# Minibinder mutations against Permianibacter HscB

Target, the co-chaperone protein HscB homolog from Permianibacter: MSATHQYFPLFGLPVSFEVDQDELTRRYRELQKSVHPDRYAHAGEREKMLAMSEAARINDAYQTLRDPVKRARYLLELSGGKWQDEQTIADPEFLMAQLELREELEEATDADDLDALEALADRIAKQQQSQEKILAREFSDVDQLHLVNGKREIQKLMFYRKLREETERAISAVMDQL

Starting design, a 78-residue minibinder: SPLGLTIEELMELLQFLFQRWAGVGEPLKGASDDDDDDDDDLAEAIAAARAISAILGAIIDYLTKILRQMMKEEAEQQ

Here is the predicted structure of the unmutated complex.
Amino acid sequence: MSATHQYFPLFGLPVSFEVDQDELTRRYRELQKSVHPDRYAHAGEREKMLAMSEAARINDAYQTLRDPVKRARYLLELSGGKWQDEQTIADPEFLMAQLELREELEEATDADDLDALEALADRIAKQQQSQEKILAREFSDVDQLHLVNGKREIQKLMFYRKLREETERAISAVMDQL
Amino acid sequence: SPLGLTIEELMELLQFLFQRWAGVGEPLKGASDDDDDDDDDLAEAIAAARAISAILGAIIDYLTKILRQMMKEEAEQQ
């Protein structure tokens, strides 16, 4: 728990949803150089094991902070939330909208309709961008984070990202047949 | 109801399946340990995850059709 609490300080970043991606990547590269196996060629076994453990922690922290979904889930847990709590989303209109988007994907895929698939991908991308802004606003003050709302907005972003991935995969599959 | 479910119960099931399909139930940190640095193990894990996603998607599509039919029948009965 205390080690995961230190992900932001590890990169010299404030605890915040907004992250300077260039600074994160730059700091990650510096940290990975400091734990590279070449630097420990003459070290004892304990020191080598500690360096390998630190390298894994640096990589875990980087992968968590670079991705806005993982970063938000991490911030939720730092604020006392538990992501593994299973709850039905109390937003049936959102569920029905997602079912409709998936039905559109199925229909366009079955018809090999590249124009429809590309139009759908553009709509999903815009909805994903809108959801990213909602998430950033919900997480704008981590100290005042509403745990239930935060979890819900993360879940909505995950739906859009998954739909976008599946739509782009369908586009690629149709293009490969041309 | 063809599954013995109400519309509300089917919507709850679909919500659960969508959350799983979107990866909501996956741990924040990957549980995979590639200590042996085997590319075949990574490729197998990726293929398994894609297969699970495809199965969930197919189930979601099937249940969505049932939900649509149930909602249509309810609307016609007033």

The site is mostly helical. It combines a hydrophobic patch (Leu95, Met96, Leu99, Met158, Phe159) with charged side chains (Arg102, Glu103, Glu106, Lys162, Arg169), and the binder meets it with two helices and the loop between them. All structures and binding outcomes here are predictions, with no experimental affinity data behind them. Each step mutates the template, meaning the best design so far.

## 1. P27A, K29M, R68D

Binder loop residues Pro27 and Lys29 have no steady target contact, while Arg68 in helix 2 forms a salt bridge with target Glu103. The calculation strongly disfavors the variant and cannot place it reliably on the target. Turning a salt bridge into a pair of acids is a plausible cause, though the loop mutations may contribute.

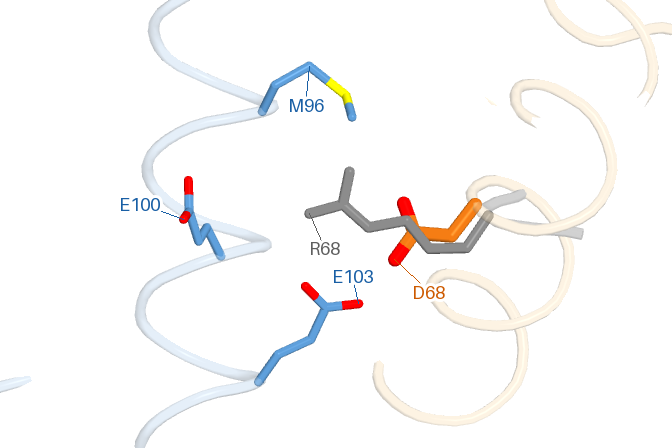
R68D overlaid on the template's pose near target Met96, Glu100 and Glu103, with the old side chain gray, the new one orange and target residues blue. Dashes in these pictures mark polar contacts in a single prediction; a bond that most other predictions lack is treated as absent in the text.

## 2. F18W

Phe18 in binder helix 1 rests against target Leu95, Gln98, Leu99, Arg102 and Phe159. The mutation is predicted to be neutral, and the template stays. Tryptophan touches the same residues, suggesting that there is room for a larger ring but little to gain from it.

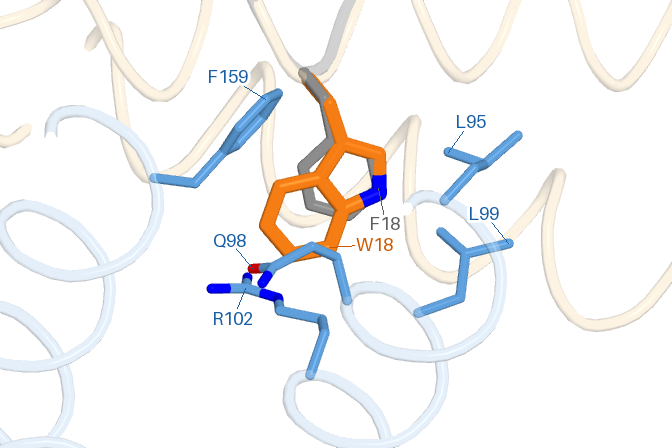
F18W among target Leu95, Gln98, Leu99, Arg102 and Phe159.

## 3. D61N

Asp61 in binder helix 2 forms a salt bridge with target Arg102 but also lies against the like-charged Glu106. The variant ranks higher and becomes the template. Asn61 hydrogen-bonds to both target residues. An uncharged amide can donate and accept hydrogen bonds, so it probably relieves the repulsion while keeping a link to the arginine.

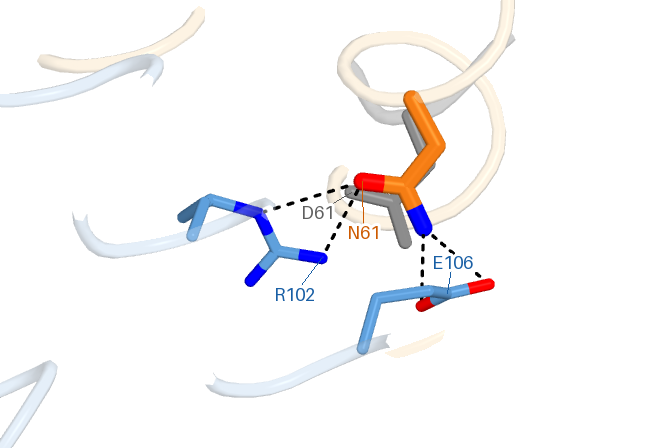
D61N beside target Arg102 and Glu106.

## 4. L14R, R20S, S53T

In binder helix 1, Leu14 touches target Leu95 and Arg20 hydrogen-bonds to the backbone of target Asp85. Ser53 in helix 2 hydrogen-bonds to target Lys162. The predicted effect is negative, and the mutations are dropped.

The pose shifts: Arg14 lies against target Leu99, Ser20 has no steady partner, and binder Met11 and Phe18 lose Leu95. Thr53 keeps its bond and adds packing with target Lys162 and Glu166. A charge on the hydrophobic patch or the lost backbone bond could each account for the result.

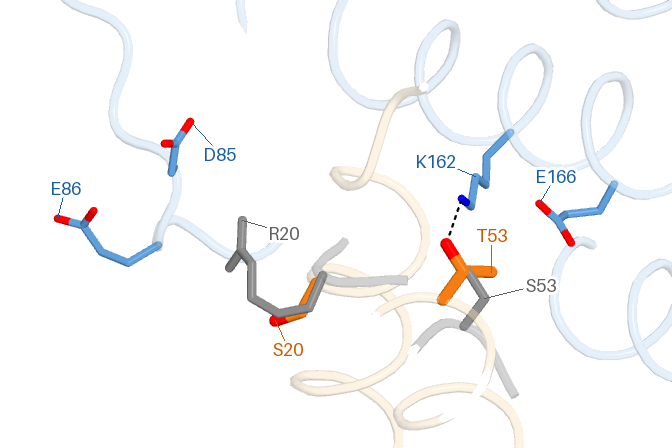
S53T and R20S with target Asp85, Glu86, Lys162 and Glu166.

## 5. R50H

Arg50 in binder helix 2 lies against target Arg169, bringing like charges together. The ranking is essentially unchanged, so arginine stays. His50 hydrogen-bonds to Arg169, but binder Glu26 trades its salt bridge with that residue for one with target Arg73, and binder Asn61 loses its bond to Glu106. The gains and losses may cancel.

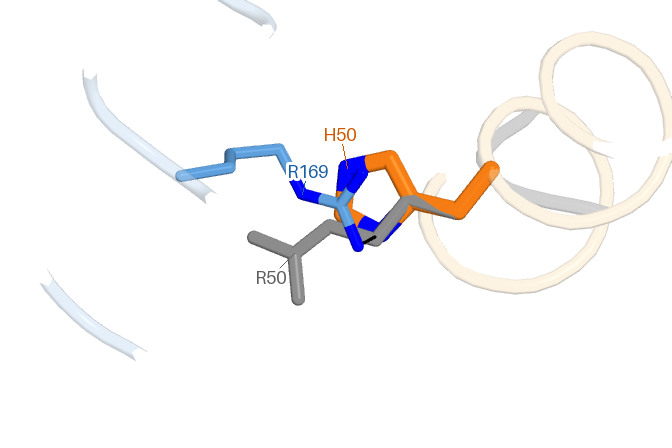
R50H next to target Arg169.

## 6. F18N, K29R, G57T

Binder Phe18 sits on the patch around target Leu95, Leu99 and Phe159, Lys29 in the loop has no steady partner, and Gly57 in helix 2 makes a backbone hydrogen bond to target Arg102. The combination is favored by the calculation and becomes the template.

Asn18 gives up the hydrophobic contacts, keeps target Gln98 and hydrogen-bonds to Arg102. Thr57 only grazes that arginine, and binder Asn61 loses its bond to it. Arg29 forms a salt bridge with target Glu165 and a backbone hydrogen bond with target Lys70, despite lying against the like-charged Arg161. The new polar links may outweigh the lost ring, but no mutation can be credited individually.

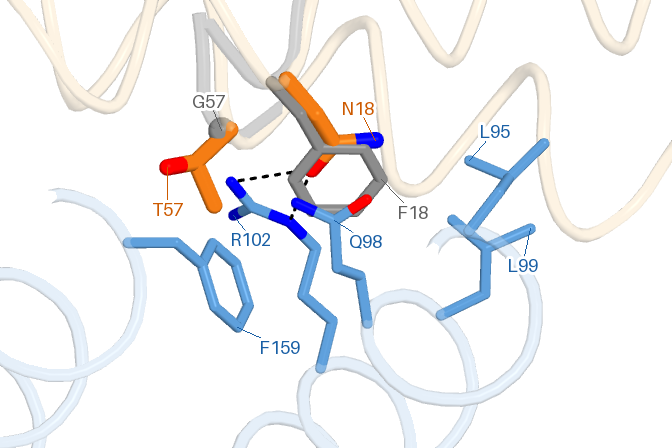
F18N and G57T with target Leu95, Gln98, Leu99, Arg102 and Phe159.

## 7. A22F, P27A, R50K

Ala22 in binder helix 1 nestles against target Met158 and Phe159, Pro27 has no steady contact, and Arg50 touches target Arg169. The variant ranks far lower and is discarded.

Phe22 additionally reaches target Lys162, Ala27 and Lys50 have no steady partners, and binder residues 14, 15 and 18 each lose contact with part of the target. The bulky ring may lever helix 1 away. However, P27A also appears in step 1, so a more flexible loop is another possible cause.

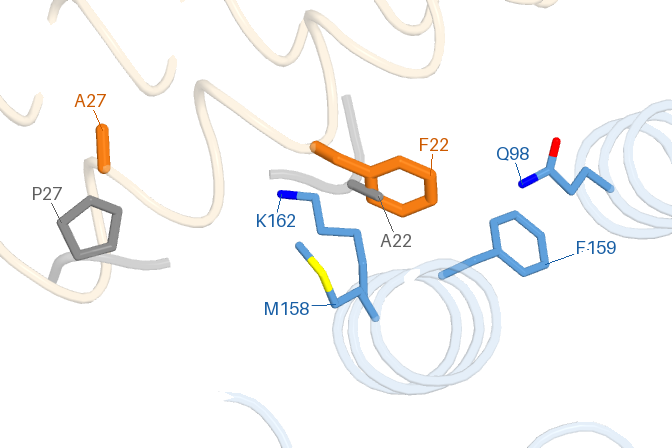
A22F and P27A with target Gln98, Met158, Phe159 and Lys162.

## 8. R29S, N61M, R68A

Binder Arg29 engages target Lys70, Arg161 and Glu165, Asn61 touches target Glu106, and Arg68 pairs with target Glu103. The set is predicted to be deleterious and is not kept. Ser29 only brushes Lys70, Met61 lies against target Arg102 and Glu103, and Ala68 has no steady contact. Losing the salt bridges at both ends of the site is a likely cause, though their shares cannot be separated.

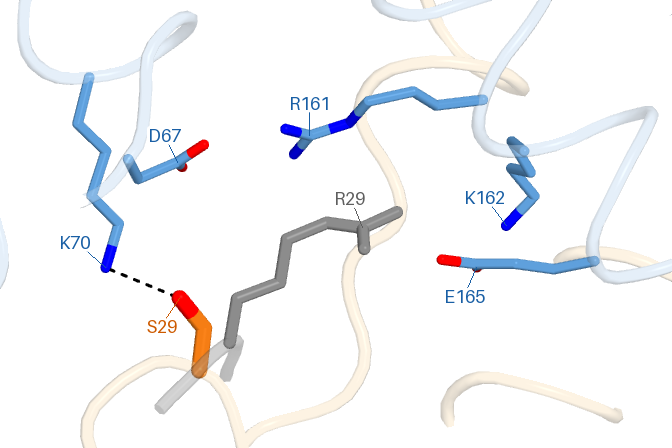
R29S near target Asp67, Lys70, Arg161, Lys162 and Glu165.

## 9. N18L

Binder Asn18 touches target Gln98 and hydrogen-bonds to target Arg102. Leucine is disfavored by the calculation, and asparagine stays. Leu18 touches both residues but cannot make the bond, which passes to binder Asn61, and binder Leu14 loses target Leu95 and Leu99. Leucine seems to offer neither the amide's polar link nor the broad packing of the earlier aromatic rings.

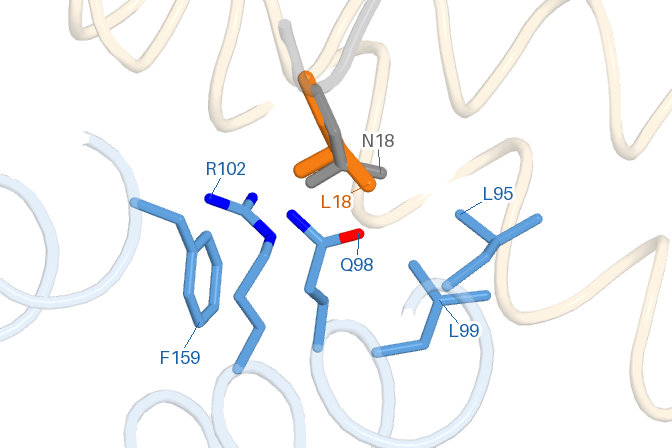
N18L among target Leu95, Gln98, Leu99, Arg102 and Phe159.

## 10. M11K

Met11 in binder helix 1 touches target Leu95. The predicted effect is negligible, leaving the template as it is. Lys11 keeps the contact, probably because its aliphatic stem can stand in for methionine while the charge faces solvent.

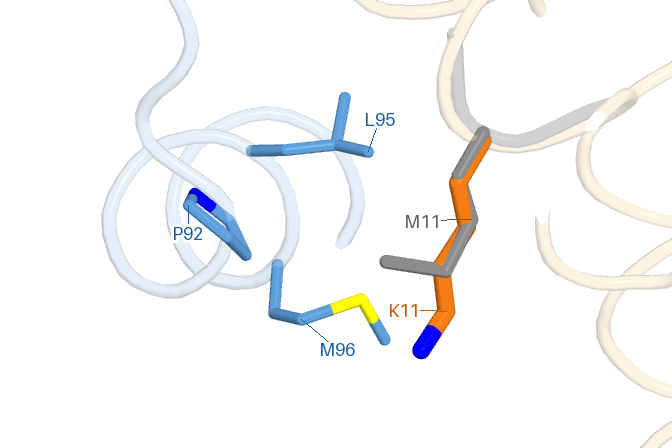
M11K near target Pro92, Leu95 and Met96.

## 11. Q19E

Gln19 in binder helix 1 lies against target Thr88 and Gln155 and hydrogen-bonds to the backbone of target Ile89. The variant ranks about level with the template and is not adopted. Glu19 keeps the packing but loses the bond, and binder Arg20 loses its links to target Asp85 and Glu86. Binder Gln15 now bonds to Ile89, which may compensate.

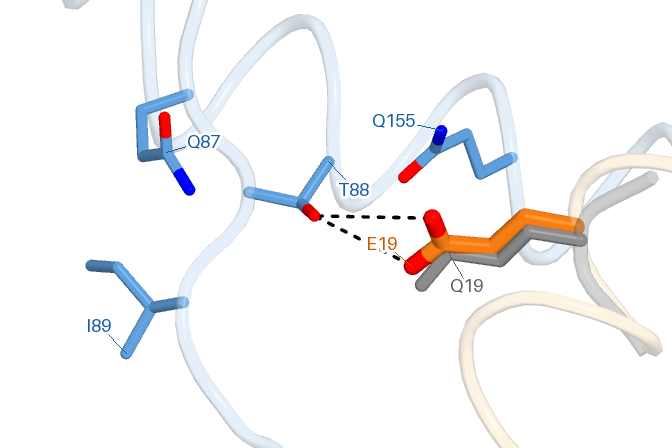
Q19E with target Gln87, Thr88, Ile89 and Gln155.

## 12. I60R

Ile60 in binder helix 2 rests against target Arg102. The predicted effect is strongly negative, with no reliable bound arrangement, and isoleucine stays. Arginine would put a long, positive side chain beside the target's own arginine, so repulsion and crowding are both plausible reasons.

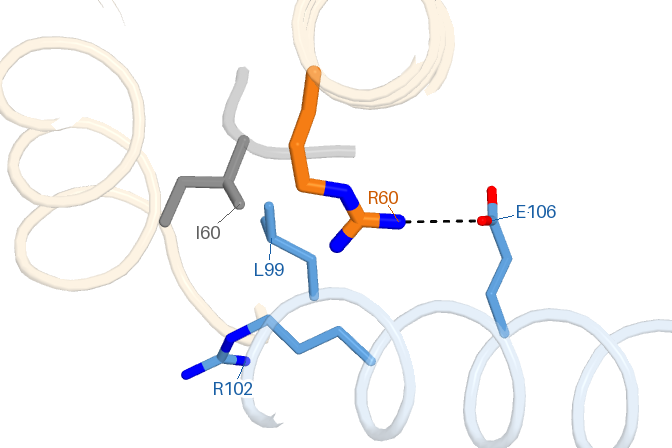
I60R near target Leu99, Arg102 and Glu106.

## 13. A22S

Binder Ala22 touches target Met158 and Phe159. Serine is predicted to be neutral and is not carried forward. It keeps both contacts, suggesting that a small side chain fits here even with a hydroxyl.

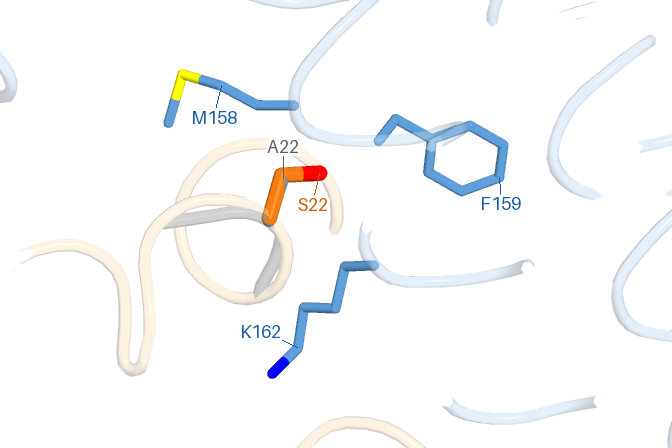
A22S beside target Met158, Phe159 and Lys162.

## 14. E26D

Glu26 in the binder loop touches target Met158 and forms a salt bridge with target Arg161, close to the like-charged Asp67 of the target. The calculation shows no clear preference, so glutamate stays. Asp26 leaves Met158 and Asp67 and pairs with both target Arg73 and Arg161. Either acid appears to suit these basic neighbors.

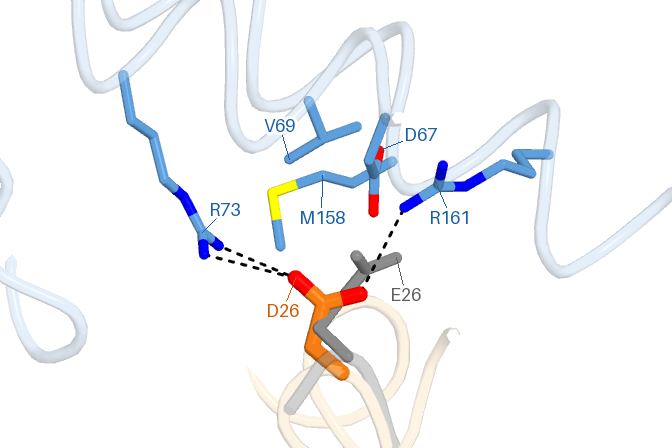
E26D with target Asp67, Val69, Arg73, Met158 and Arg161.

## 15. N18H, E26W, I60D

Binder Asn18 hydrogen-bonds to target Arg102 and touches Gln98, Glu26 pairs with target Arg161 and touches Met158, and Ile60 rests on Arg102. The variant ranks far lower and is set aside.

No dependable pose emerges, so contacts cannot explain the result. Tryptophan removes the loop's acid, and histidine may not reproduce the amide's bond. Together with step 12, the result hints that position 60 tolerates neither charge, although I60D is not tested alone.

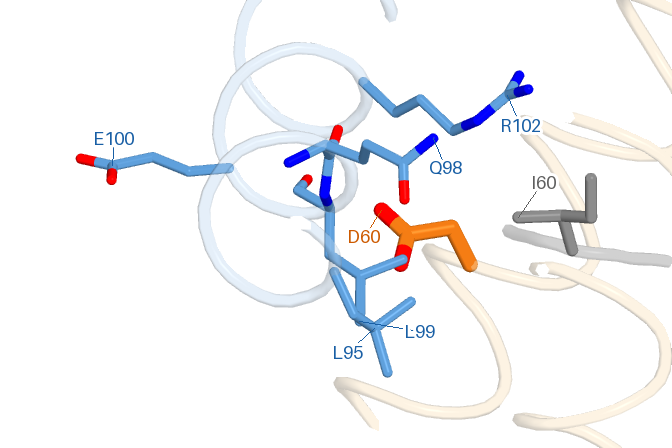
I60D overlaid on the template's pose near target Leu95, Gln98, Leu99, Glu100 and Arg102.

## Final design

The best design is the one from step 6, carrying F18N, K29R, G57T and D61N. It ranks far higher than the start, and its interface is predicted with confidence.

Final sequence: SPLGLTIEELMELLQFLNQRWAGVGEPLRGASDDDDDDDDDLAEAIAAARAISAILTAIINYLTKILRQMMKEEAEQQ

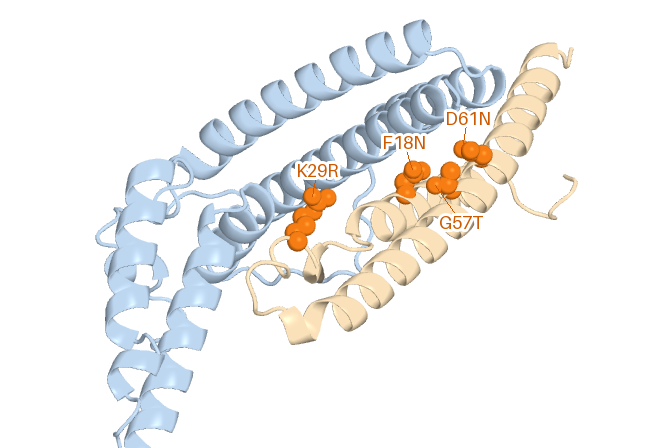
The final complex, with the target pale blue, the binder pale orange and side chains that differ from the start as orange spheres.

## What the target wants

The predictions favor careful pairing around target Arg102. Binder position 18 does better with asparagine than leucine, position 60 with isoleucine than arginine, and position 61, beside target Glu106, with an amide than an acid.

The modelled hydrophobic contacts come from binder Leu14 on target Leu95 and Leu99, Trp21 among target Phe159, Lys162 and Leu163, and a small residue at position 22 against target Met158 and Phe159. Trp21 is never mutated, so its importance is inferred from contacts alone.

Around these, the favored design matches charges: an acid at binder position 26 for target Arg161, Arg29 for target Glu165, Lys65 for target Glu106 and Arg68 for target Glu103. Binder positions 11, 19 and 50 tolerate the single mutations tried.

The clearest thing to avoid is arginine at binder position 60. On weaker evidence from combined mutations, the predictions also argue against an acid there, a charge at 14, bulk at 22, and removing Arg20, Pro27 or the salt bridges at 26, 29 and 68.